# Redesigning a nanobody against the minor curlin subunit, one trial at a time

The target is the bacterial minor curlin subunit, which helps start the assembly of curli fibres. The binder is a nanobody of 121 residues. Structures and outcomes alike are computed, not measured, so read every statement about binding as a prediction.

Target: MGQVGTDNSARVRQEGSKLLSVISQEGGNNRAKVDQAGNYNFAYIEQTGNANDASISQSAYGNSAAIIQKGSGNKANITQYGTQKTAVVVQKQSHMAIRVTQR
Starting nanobody: QVQLVESGGGLVQAGGSLRLSCAASGFTINAYFAHWYRQAPGKEREWVAAIITRIGETHYADSVKGRFTISRDNAKNTVYLQMNSLKPEDTAVYYCNVAAPVGGYIGSAYWGQGTQVTVSS

In silico complex, binder last:
């Protein structure tokens, strides 16, 4: 995990095998959480700016999720319950919110 | 229309090398994930390698680490798999899978048709 700035937070919890998470935070007060269970799940969070909130939750296997936030006050949540699901969220403005759930 | 086309497979002797290509059309691979998977006859599909194409960070399955290199050329919209020191165990159909936003900020995974790699002893 790479962090540049102040008061950024990141949490990664992995229960399984062949799980990859990469979190990159630049700016201040960004929050990132990755919860991965199962196998072959890949998560990427990139936050540039301030007060962005990103959460990825993956289970089963073969899921890929990315959240890219380039602004302030953005919120994104990706939850993947199925297998071989893919979601990519890109927020390049401020105060945007989105939640993606894939079964 | 979105397409991924794998190429570069073939027959090669053990110890040899091959370079696979996965060319994308209908979207840009300035995407966030690209993967190579492989499937040998009678076996489950196996993850081989991943790249975060935006930043170039790479990851490999233990069975190929040190022998295979995944890369991308964003200008050519192509992902590559360089396979060195090939072993008969590497015989499989190789598939690329690319996750990218298409036409916006929410995207999907796309799969290619696969390319056969056969490594003889």
């Amino acid at each position: 995990m790479g962090q540049v700035g102040t008061d950024n937070s990141a949490r990664v919890r992995q229960e399984g095998s062949k799980l990859l998470s990469v979190i990159s935070q630049e700016g201040g007060n960004n929050r990132a959480k990755v919860d991965q269970a199962g196998n072959y799940n890949f998560a990427y969070i990139e936050q540039t700016g301030n007060a962005n909130d990103a959460s990825i939750s993956q289970s089963a296997y073969g899921n890929s999720a990315a959240i890219i936030q380039k602004g302030s006050g953005n919120k994104a949540n990706i939850t993947q319950y199925g297998t071989q699901k893919t979601a990519v969220v890109v927020q390049k403005q401020s105060h945007m919110a989105i939640r993606v759930t894939q079964r | 229309q979105v397409q991924l086309v794998e190429s570069g497979g073939g027959l090669v002797q053990a110890g040899g090398s091959l370079r696979l290509s996965c060319a994308a059309s209908g979207f840009t691979i300035n995407a966030y994930f690209a993967h190579w998977y492989r499937q040998a006859p009678g076996k489950e599909r196996e993850w081989v390698a991943a790249i975060i194409t935006r930043i170039g960070e790479t990851h490999y399955a233990d069975s190929v680490k040190g022998r295979f290199t995944i890369s991308r050329d964003n200008a050519k919209n192509t992902v590559y798999l360089q396979m060195n020191s090939l072993k008969p165990e590497d015989t499989a159909v190789y598939y690329c899978n690319v996750a990218a936003p298409v036409g916006g900020y929410i995207g999907s995974a796309y799969w290619g048709q696969g390319t056969q790699v056969t490594v003889s002893s």

The site is mostly a strand surface. Hydrophobic target residues (Leu20, Val22, Phe42, Ala66, Ile68, Val88, Val90, Ile98, Val100) sit among polar ones such as Ser64, Thr86 and Gln93, with Glu46 supplying a negative charge. On the starting nanobody, CDR1 places Tyr32 over Ala66, Ile68, Val88 and Val90, Phe33 around Phe42 and Ala65, and His35 against Phe42 with a hydrogen bond to Ser64. In CDR2, Ile52 meets Tyr44, and Arg54 forms a salt bridge with Glu46. In CDR3, Tyr105 pairs backbone to backbone with Val90, Ile106 covers Ile98, and Ala99 and Ala109 lie against Thr86.

Each trial mutates the parent, meaning the best design so far. A variant that is predicted to be better becomes the next parent; otherwise the parent stays.

1. The first trial is Y105D/I106N, in CDR3. The calculation sees no real change, so the starting design remains the parent. Asp105 loses the backbone pairing with target Val90, and Asn106 trades contact with Ile98 for a faint touch on Val100. Binder Val102 does settle against Val88, which may offset some of the loss, but the contacts don't fully explain the tie.

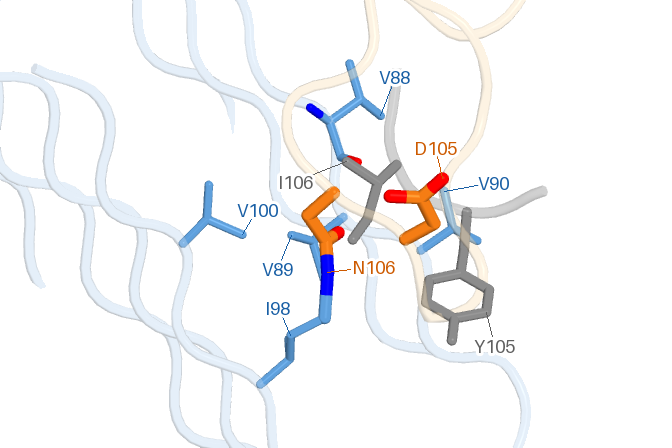
Y105D and I106N beside target residues Val88, Val90, Ile98 and Val100, with the old side chains gray, the new ones orange and the target's residues blue. Each close-up shows one of several predicted models, with close polar atoms joined by dashes; a bond that most other predictions lack is treated as absent in the text.

2. Next comes A31V/Y32L/I52L, across CDR1 and CDR2. Predicted affinity stays about level, and the parent is kept. Residue 31 has no steady target contact before or after. Leu32 still covers Ile68 and Val88 but gives up Ala66 and Val90, while Leu52 holds Tyr44 as isoleucine did. A plausible reading is that one greasy side chain can stand in for another here.

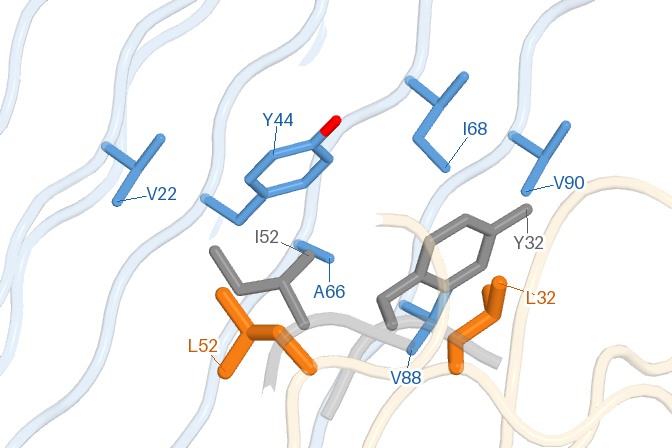
Y32L and I52L near target residues Tyr44, Ala66, Ile68, Val88 and Val90.

3. Y32L/F33W/I52Y puts larger aromatic residues at 33 and 52. It is disfavored by the calculation, and the parent stays. In the parent, Phe33 nestles among Phe42, Ala43, Tyr44, Ser64, Ala65 and Ala66, and Ile52 touches Tyr44. The variant's placement on the target is too uncertain to read new contacts. The added bulk may fit poorly, but the trial can't say which mutation matters.

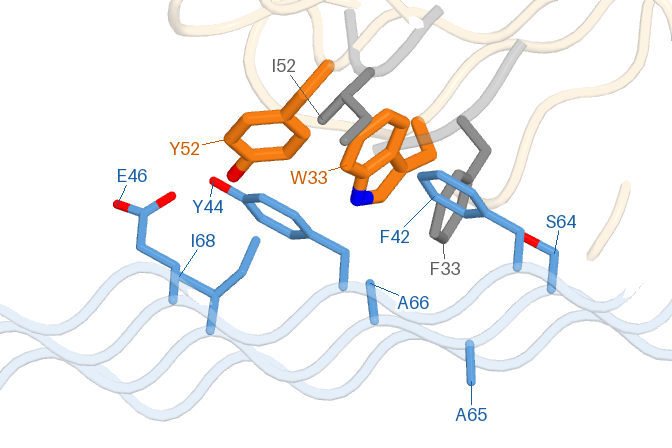
F33W and I52Y near target residues Phe42, Tyr44, Ser64, Ala65 and Ala66.

4. S108Q/A109G changes the end of CDR3. This pair is expected to enhance affinity and becomes the parent. Ser108 had no steady contact, and Gln108 now grazes target Thr86; Gly109 keeps only a light touch on Thr86 where alanine had a firmer one. Elsewhere, binder Tyr105 gains contact with Met96. These small shifts don't clearly account for the gain.

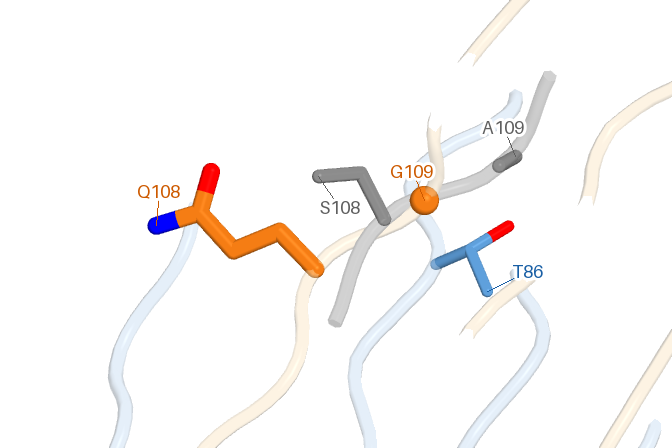
S108Q and A109G beside target residue Thr86.

5. Y105P is a single mutation in CDR3. The calculation favors it, and it is carried forward. Tyr105 paired with the Val90 backbone and touched Met96 and Ile98. Pro105 keeps the pairing and Ile98 but drops Met96. The large aromatic side chain is evidently not required here, though the contacts don't show why proline should be better.

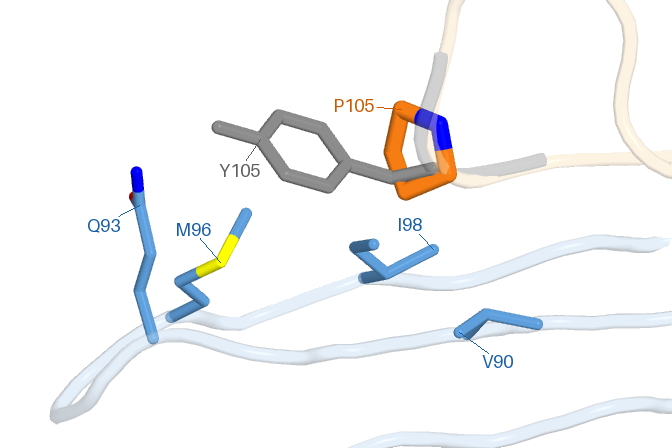
Y105P near target residues Val90, Met96 and Ile98.

6. A99L/G107F/G109N enlarges three CDR3 positions. It is expected to reduce affinity, so the parent stays. The new side chains do make contacts: Leu99 reaches Thr86, Ala87 and Val88, Phe107 reaches Val90, and Asn109 hydrogen-bonds to the Thr86 backbone and to Gln102. But Phe33 loses Phe42, Ile52 loses Tyr44, and Asn97 loses its hydrogen bond to Thr86. The extra bulk may be disturbing neighbouring contacts.

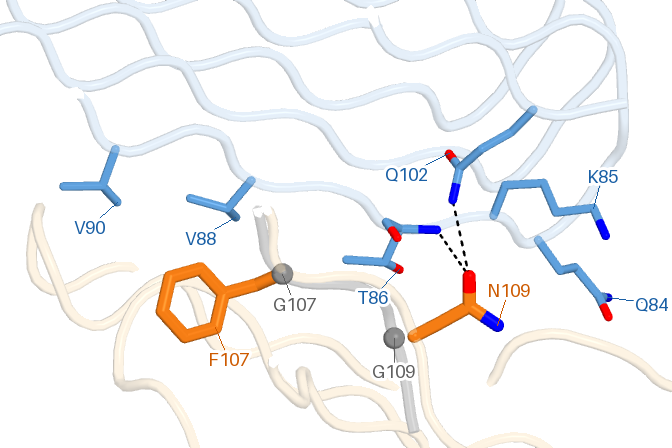
G107F and G109N near target residues Thr86, Val88, Val90 and Gln102.

7. E57R/A99G/P101V spans CDR2 and CDR3. The trio is favored by the calculation and becomes the parent. Arg57 rests on Val22, which glutamate only grazed. Gly99 touches Thr86 and Val88 lightly, and Val101 keeps Val90 but not Val88. Phe33 gains Thr86 and Val88, and Ile52 gains Val22, while Trp47 loses Phe42, Ile106 loses Val100 and Gly109 loses its backbone pairing with Thr86. A smaller residue at 99 may leave room for Phe33, but no single mutation can be credited.

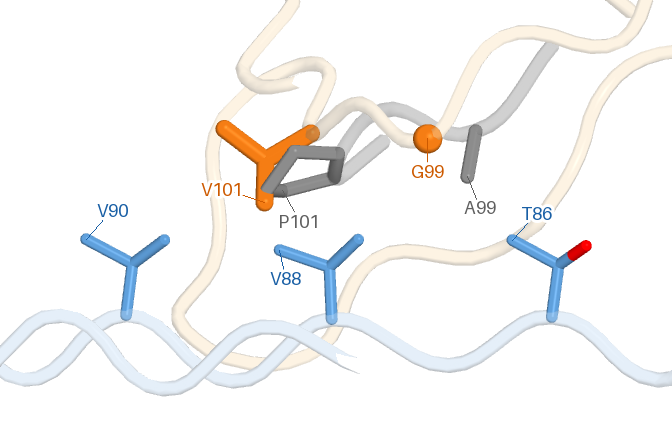
A99G and P101V near target residues Thr86, Val88 and Val90.

8. Y32S/F33I/I106V trims three hydrophobic side chains. The prediction is roughly neutral, and the parent is retained. Ser32 loses contact with Ile68 and Val90. Ile33 holds Phe42 and picks up Tyr44 but leaves Ser64, Ala66, Thr86 and Val88, while Val106 stays on Ile98. Trp47 regains Phe42 as Ile52 releases it. On contacts alone a loss would seem likely, so the tie goes unexplained.

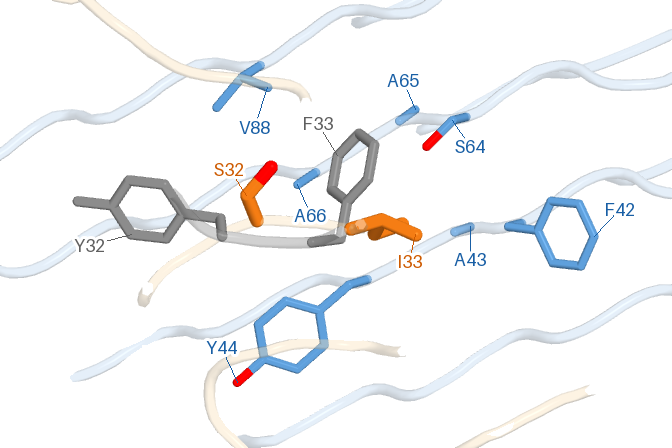
Y32S and F33I near target residues Phe42, Tyr44, Ser64, Ala66 and Val88.

9. Y32K/N97H/P105N brings in three polar or charged residues. It is expected to enhance affinity and becomes the parent. Lys32 keeps Ile68 but not Val90. His97 retains the hydrogen bond to Thr86 and adds contact with it. Asn105 preserves the backbone pairing with Val90, along with Met96 and Ile98, and its side chain hydrogen-bonds to the Val90 backbone and to Gln93. Those polar bonds, which proline's side chain cannot make, may contribute, though the three mutations are not separated.

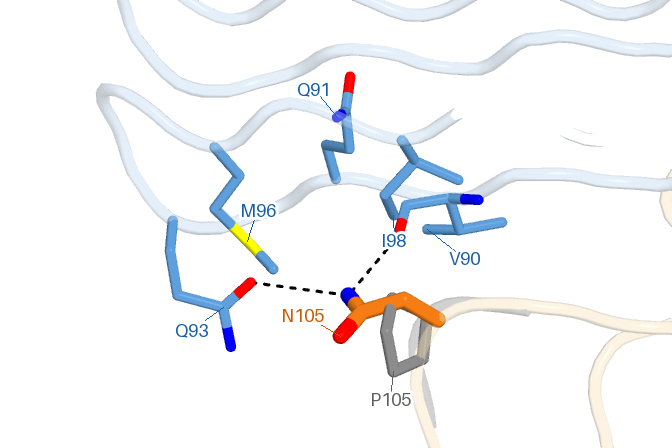
P105N near target residues Val90, Gln93, Met96 and Ile98.

10. G99L/I106Y/G107S returns to CDR3. The calculation strongly disfavors it, and the parent stays. Leu99 gains Ser64 and firmer contact with Thr86 and Val88, and Ser107 keeps the backbone pairing with Val88. Tyr106, however, swaps Ile98 for Ala87, Arg54 loses its packing against Glu46, and His97 loses its hydrogen bond to Thr86. Larger side chains may be displacing useful contacts.

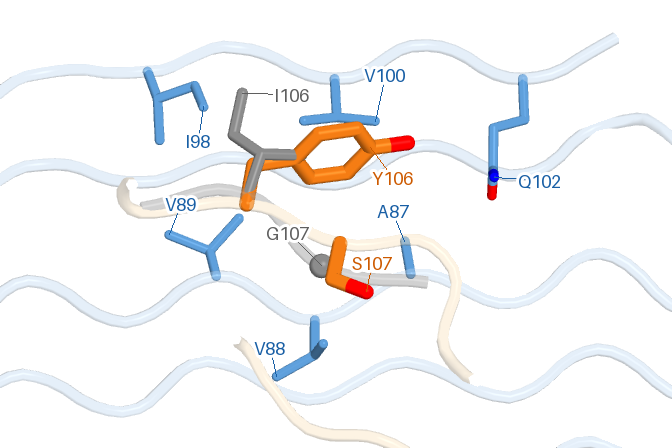
I106Y and G107S near target residues Ala87, Val88, Ile98 and Val100.

11. K32R/H35F/I52P touches CDR1 and CDR2. A large drop in affinity is predicted, leaving the parent in place. The parent's Lys32 lies on Ile68, His35 meets Phe42 and hydrogen-bonds to Ser64, and Ile52 sits among Val22, Phe42 and Tyr44. The variant has no reliable modelled placement. Phenylalanine's side chain cannot replace the histidine's hydrogen bond, which may be part of the cost.

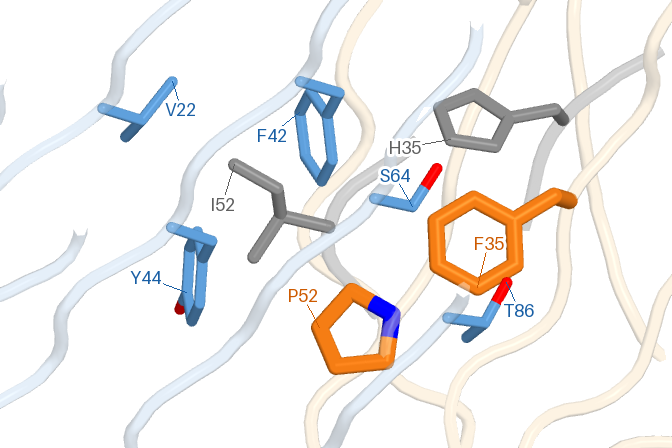
H35F and I52P near target residues Val22, Phe42, Tyr44 and Ser64.

12. G99L/N105E pairs a bulkier residue with a negatively charged one. It is strongly disfavored, and the parent stands. Gly99 only skims Thr86 and Val88, whereas Asn105 bonds to Val90 and Gln93 and touches Met96 and Ile98. The model cannot place the variant dependably, so the fate of those contacts is unknown, and the two mutations can't be told apart.

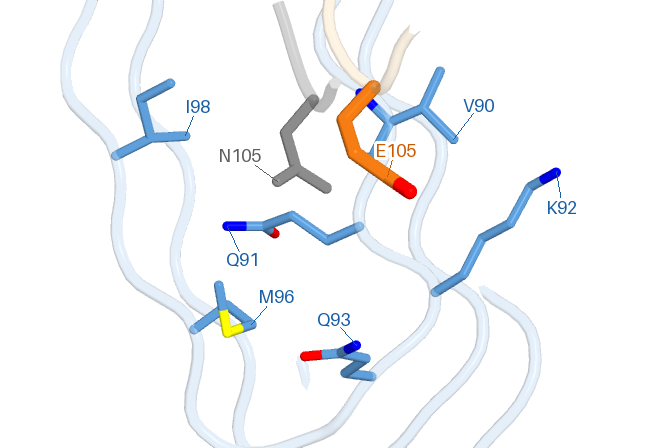
N105E near target residues Val90, Gln93, Met96 and Ile98.

13. I52P/A100L/G107Q is expected to reduce affinity greatly. The parent is unchanged. It relies on Ile52 against Val22, Phe42 and Tyr44, and on the Gly107 backbone pairing with Val88; Ala100 only brushes Val88. With no trustworthy pose for the variant, one can only suggest that proline fills the hydrophobic pocket less well than isoleucine.

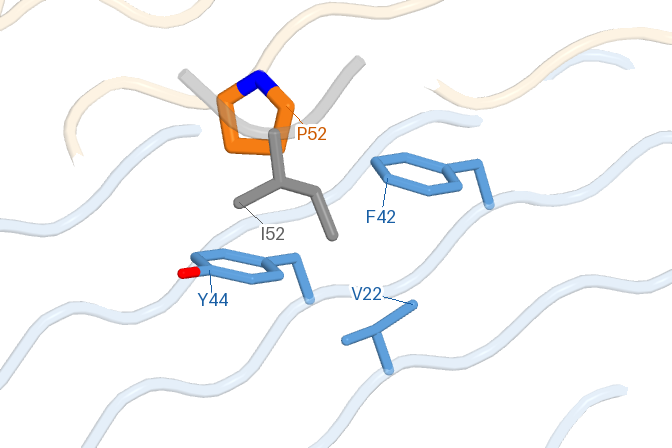
I52P near target residues Val22, Phe42 and Tyr44.

14. A50M/V101Y/N105L is also strongly disfavored by the calculation, so the parent remains. Ala50 has no steady target contact, Val101 covers Val88 and Val90, and Asn105 supplies its network around Val90 and Gln93. The variant's position is unclear. Leucine's side chain cannot form the asparagine's hydrogen bonds, a likely but unproven contributor.

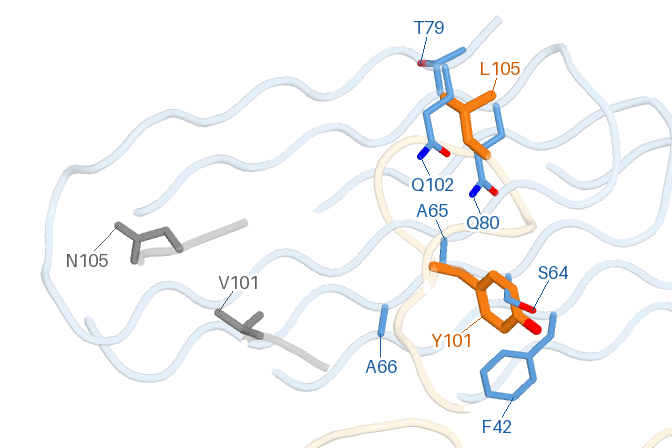
V101Y and N105L, with the variant laid onto the earlier design's pose, near target residues Phe42, Ser64, Ala66 and Gln102.

15. K32F/N105P is disfavored, though less severely, and is not adopted. Phe32 gains Val88 and Val90 while keeping Ile68. Pro105 holds the backbone pairing with Val90, Met96 and Ile98, but the side-chain hydrogen bonds to the Val90 backbone and Gln93 disappear. Arg54 also comes near the like-charged Lys70 of the target. The lost polar bonds may outweigh the added hydrophobic contact.

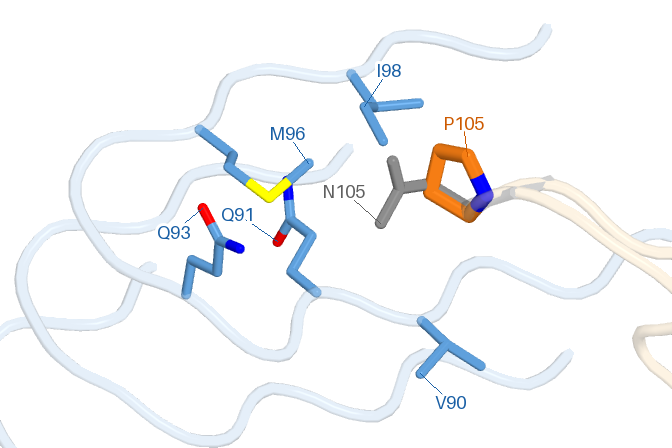
N105P near target residues Val90, Gln93, Met96 and Ile98.

16. I52M/G99K/V101L is predicted to weaken binding severely, and the parent stays. Here Ile52 touches Val22, Phe42 and Tyr44, Val101 covers Val88 and Val90, and Gly99 makes only light contact. The variant has no dependable pose. Lysine brings both bulk and charge to position 99, but its share of the loss cannot be separated from the others.

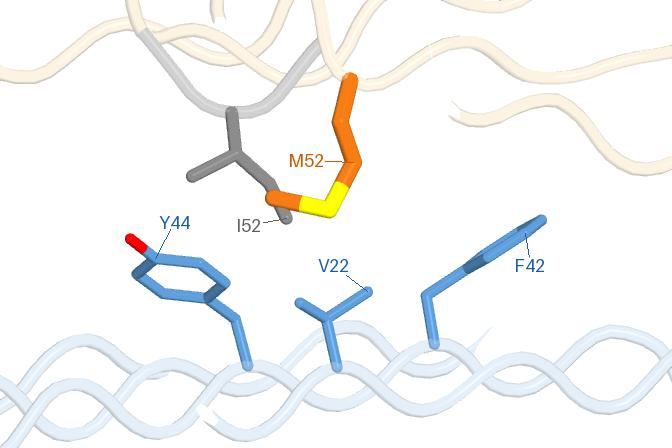
I52M near target residues Val22, Phe42 and Tyr44.

17. R54Y is a single mutation in CDR2. The calculation strongly disfavors it, and the parent is kept. Arg54 packs against target Glu46 and forms a salt bridge with it. Tyrosine is neutral and cannot replace that bridge, which probably explains much of the loss, although the variant's own pose is uncertain.

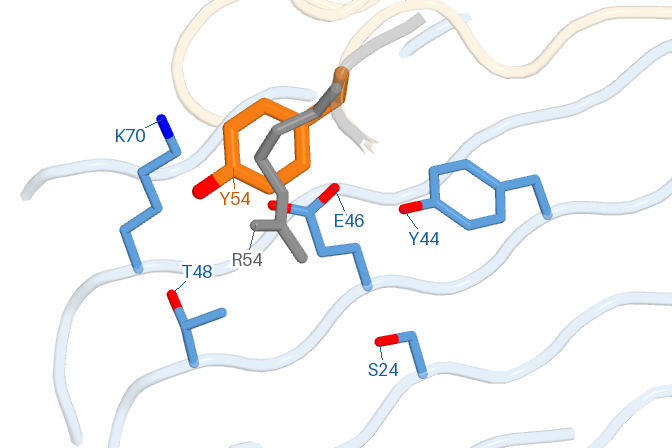
R54Y, with the variant laid onto the earlier design's pose, near target residues Tyr44, Glu46 and Lys70.

The best design overall is the variant from trial 9, predicted to be far better than the starting nanobody.

Final nanobody: QVQLVESGGGLVQAGGSLRLSCAASGFTINAKFAHWYRQAPGKEREWVAAIITRIGRTHYADSVKGRFTISRDNAKNTVYLQMNSLKPEDTAVYYCHVGAVVGGNIGQGYWGQGTQVTVSS

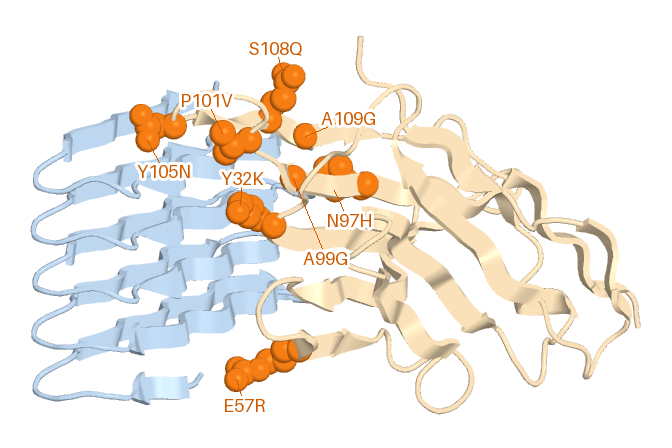
The whole final complex, with the target pale blue, the nanobody pale orange and the side chains that differ from the start shown as orange spheres.

What does this target want from a binder? The predictions favor a positive charge at 54 to meet Glu46, the clearest lesson because R54Y was tested alone. They also favor keeping isoleucine at 52, against Val22, Phe42 and Tyr44: leucine was neutral, while tyrosine, proline and methionine all appeared in losing sets. His35, bonded to Ser64, looks worth keeping, on the evidence of one combined trial.

In CDR3, position 105 does best with a residue that preserves the Val90 pairing. Proline beat tyrosine on its own, and asparagine, which adds polar bonds to Val90 and Gln93, came in a winning set. Position 99 seems to want something small, since leucine and lysine appeared only in losing sets. Glycine at 107 and valine at 101 also look safest, again from combined trials. Position 106 suits a modest hydrophobic residue facing Ile98, though asparagine was tolerated early on.

Position 32 is more forgiving: lysine sits in the best design, and leucine and serine each appeared in a neutral set. The main thing to avoid is adding bulk to CDR3 just to gain contacts, because variants that did so were predicted to bind worse even when new contacts formed.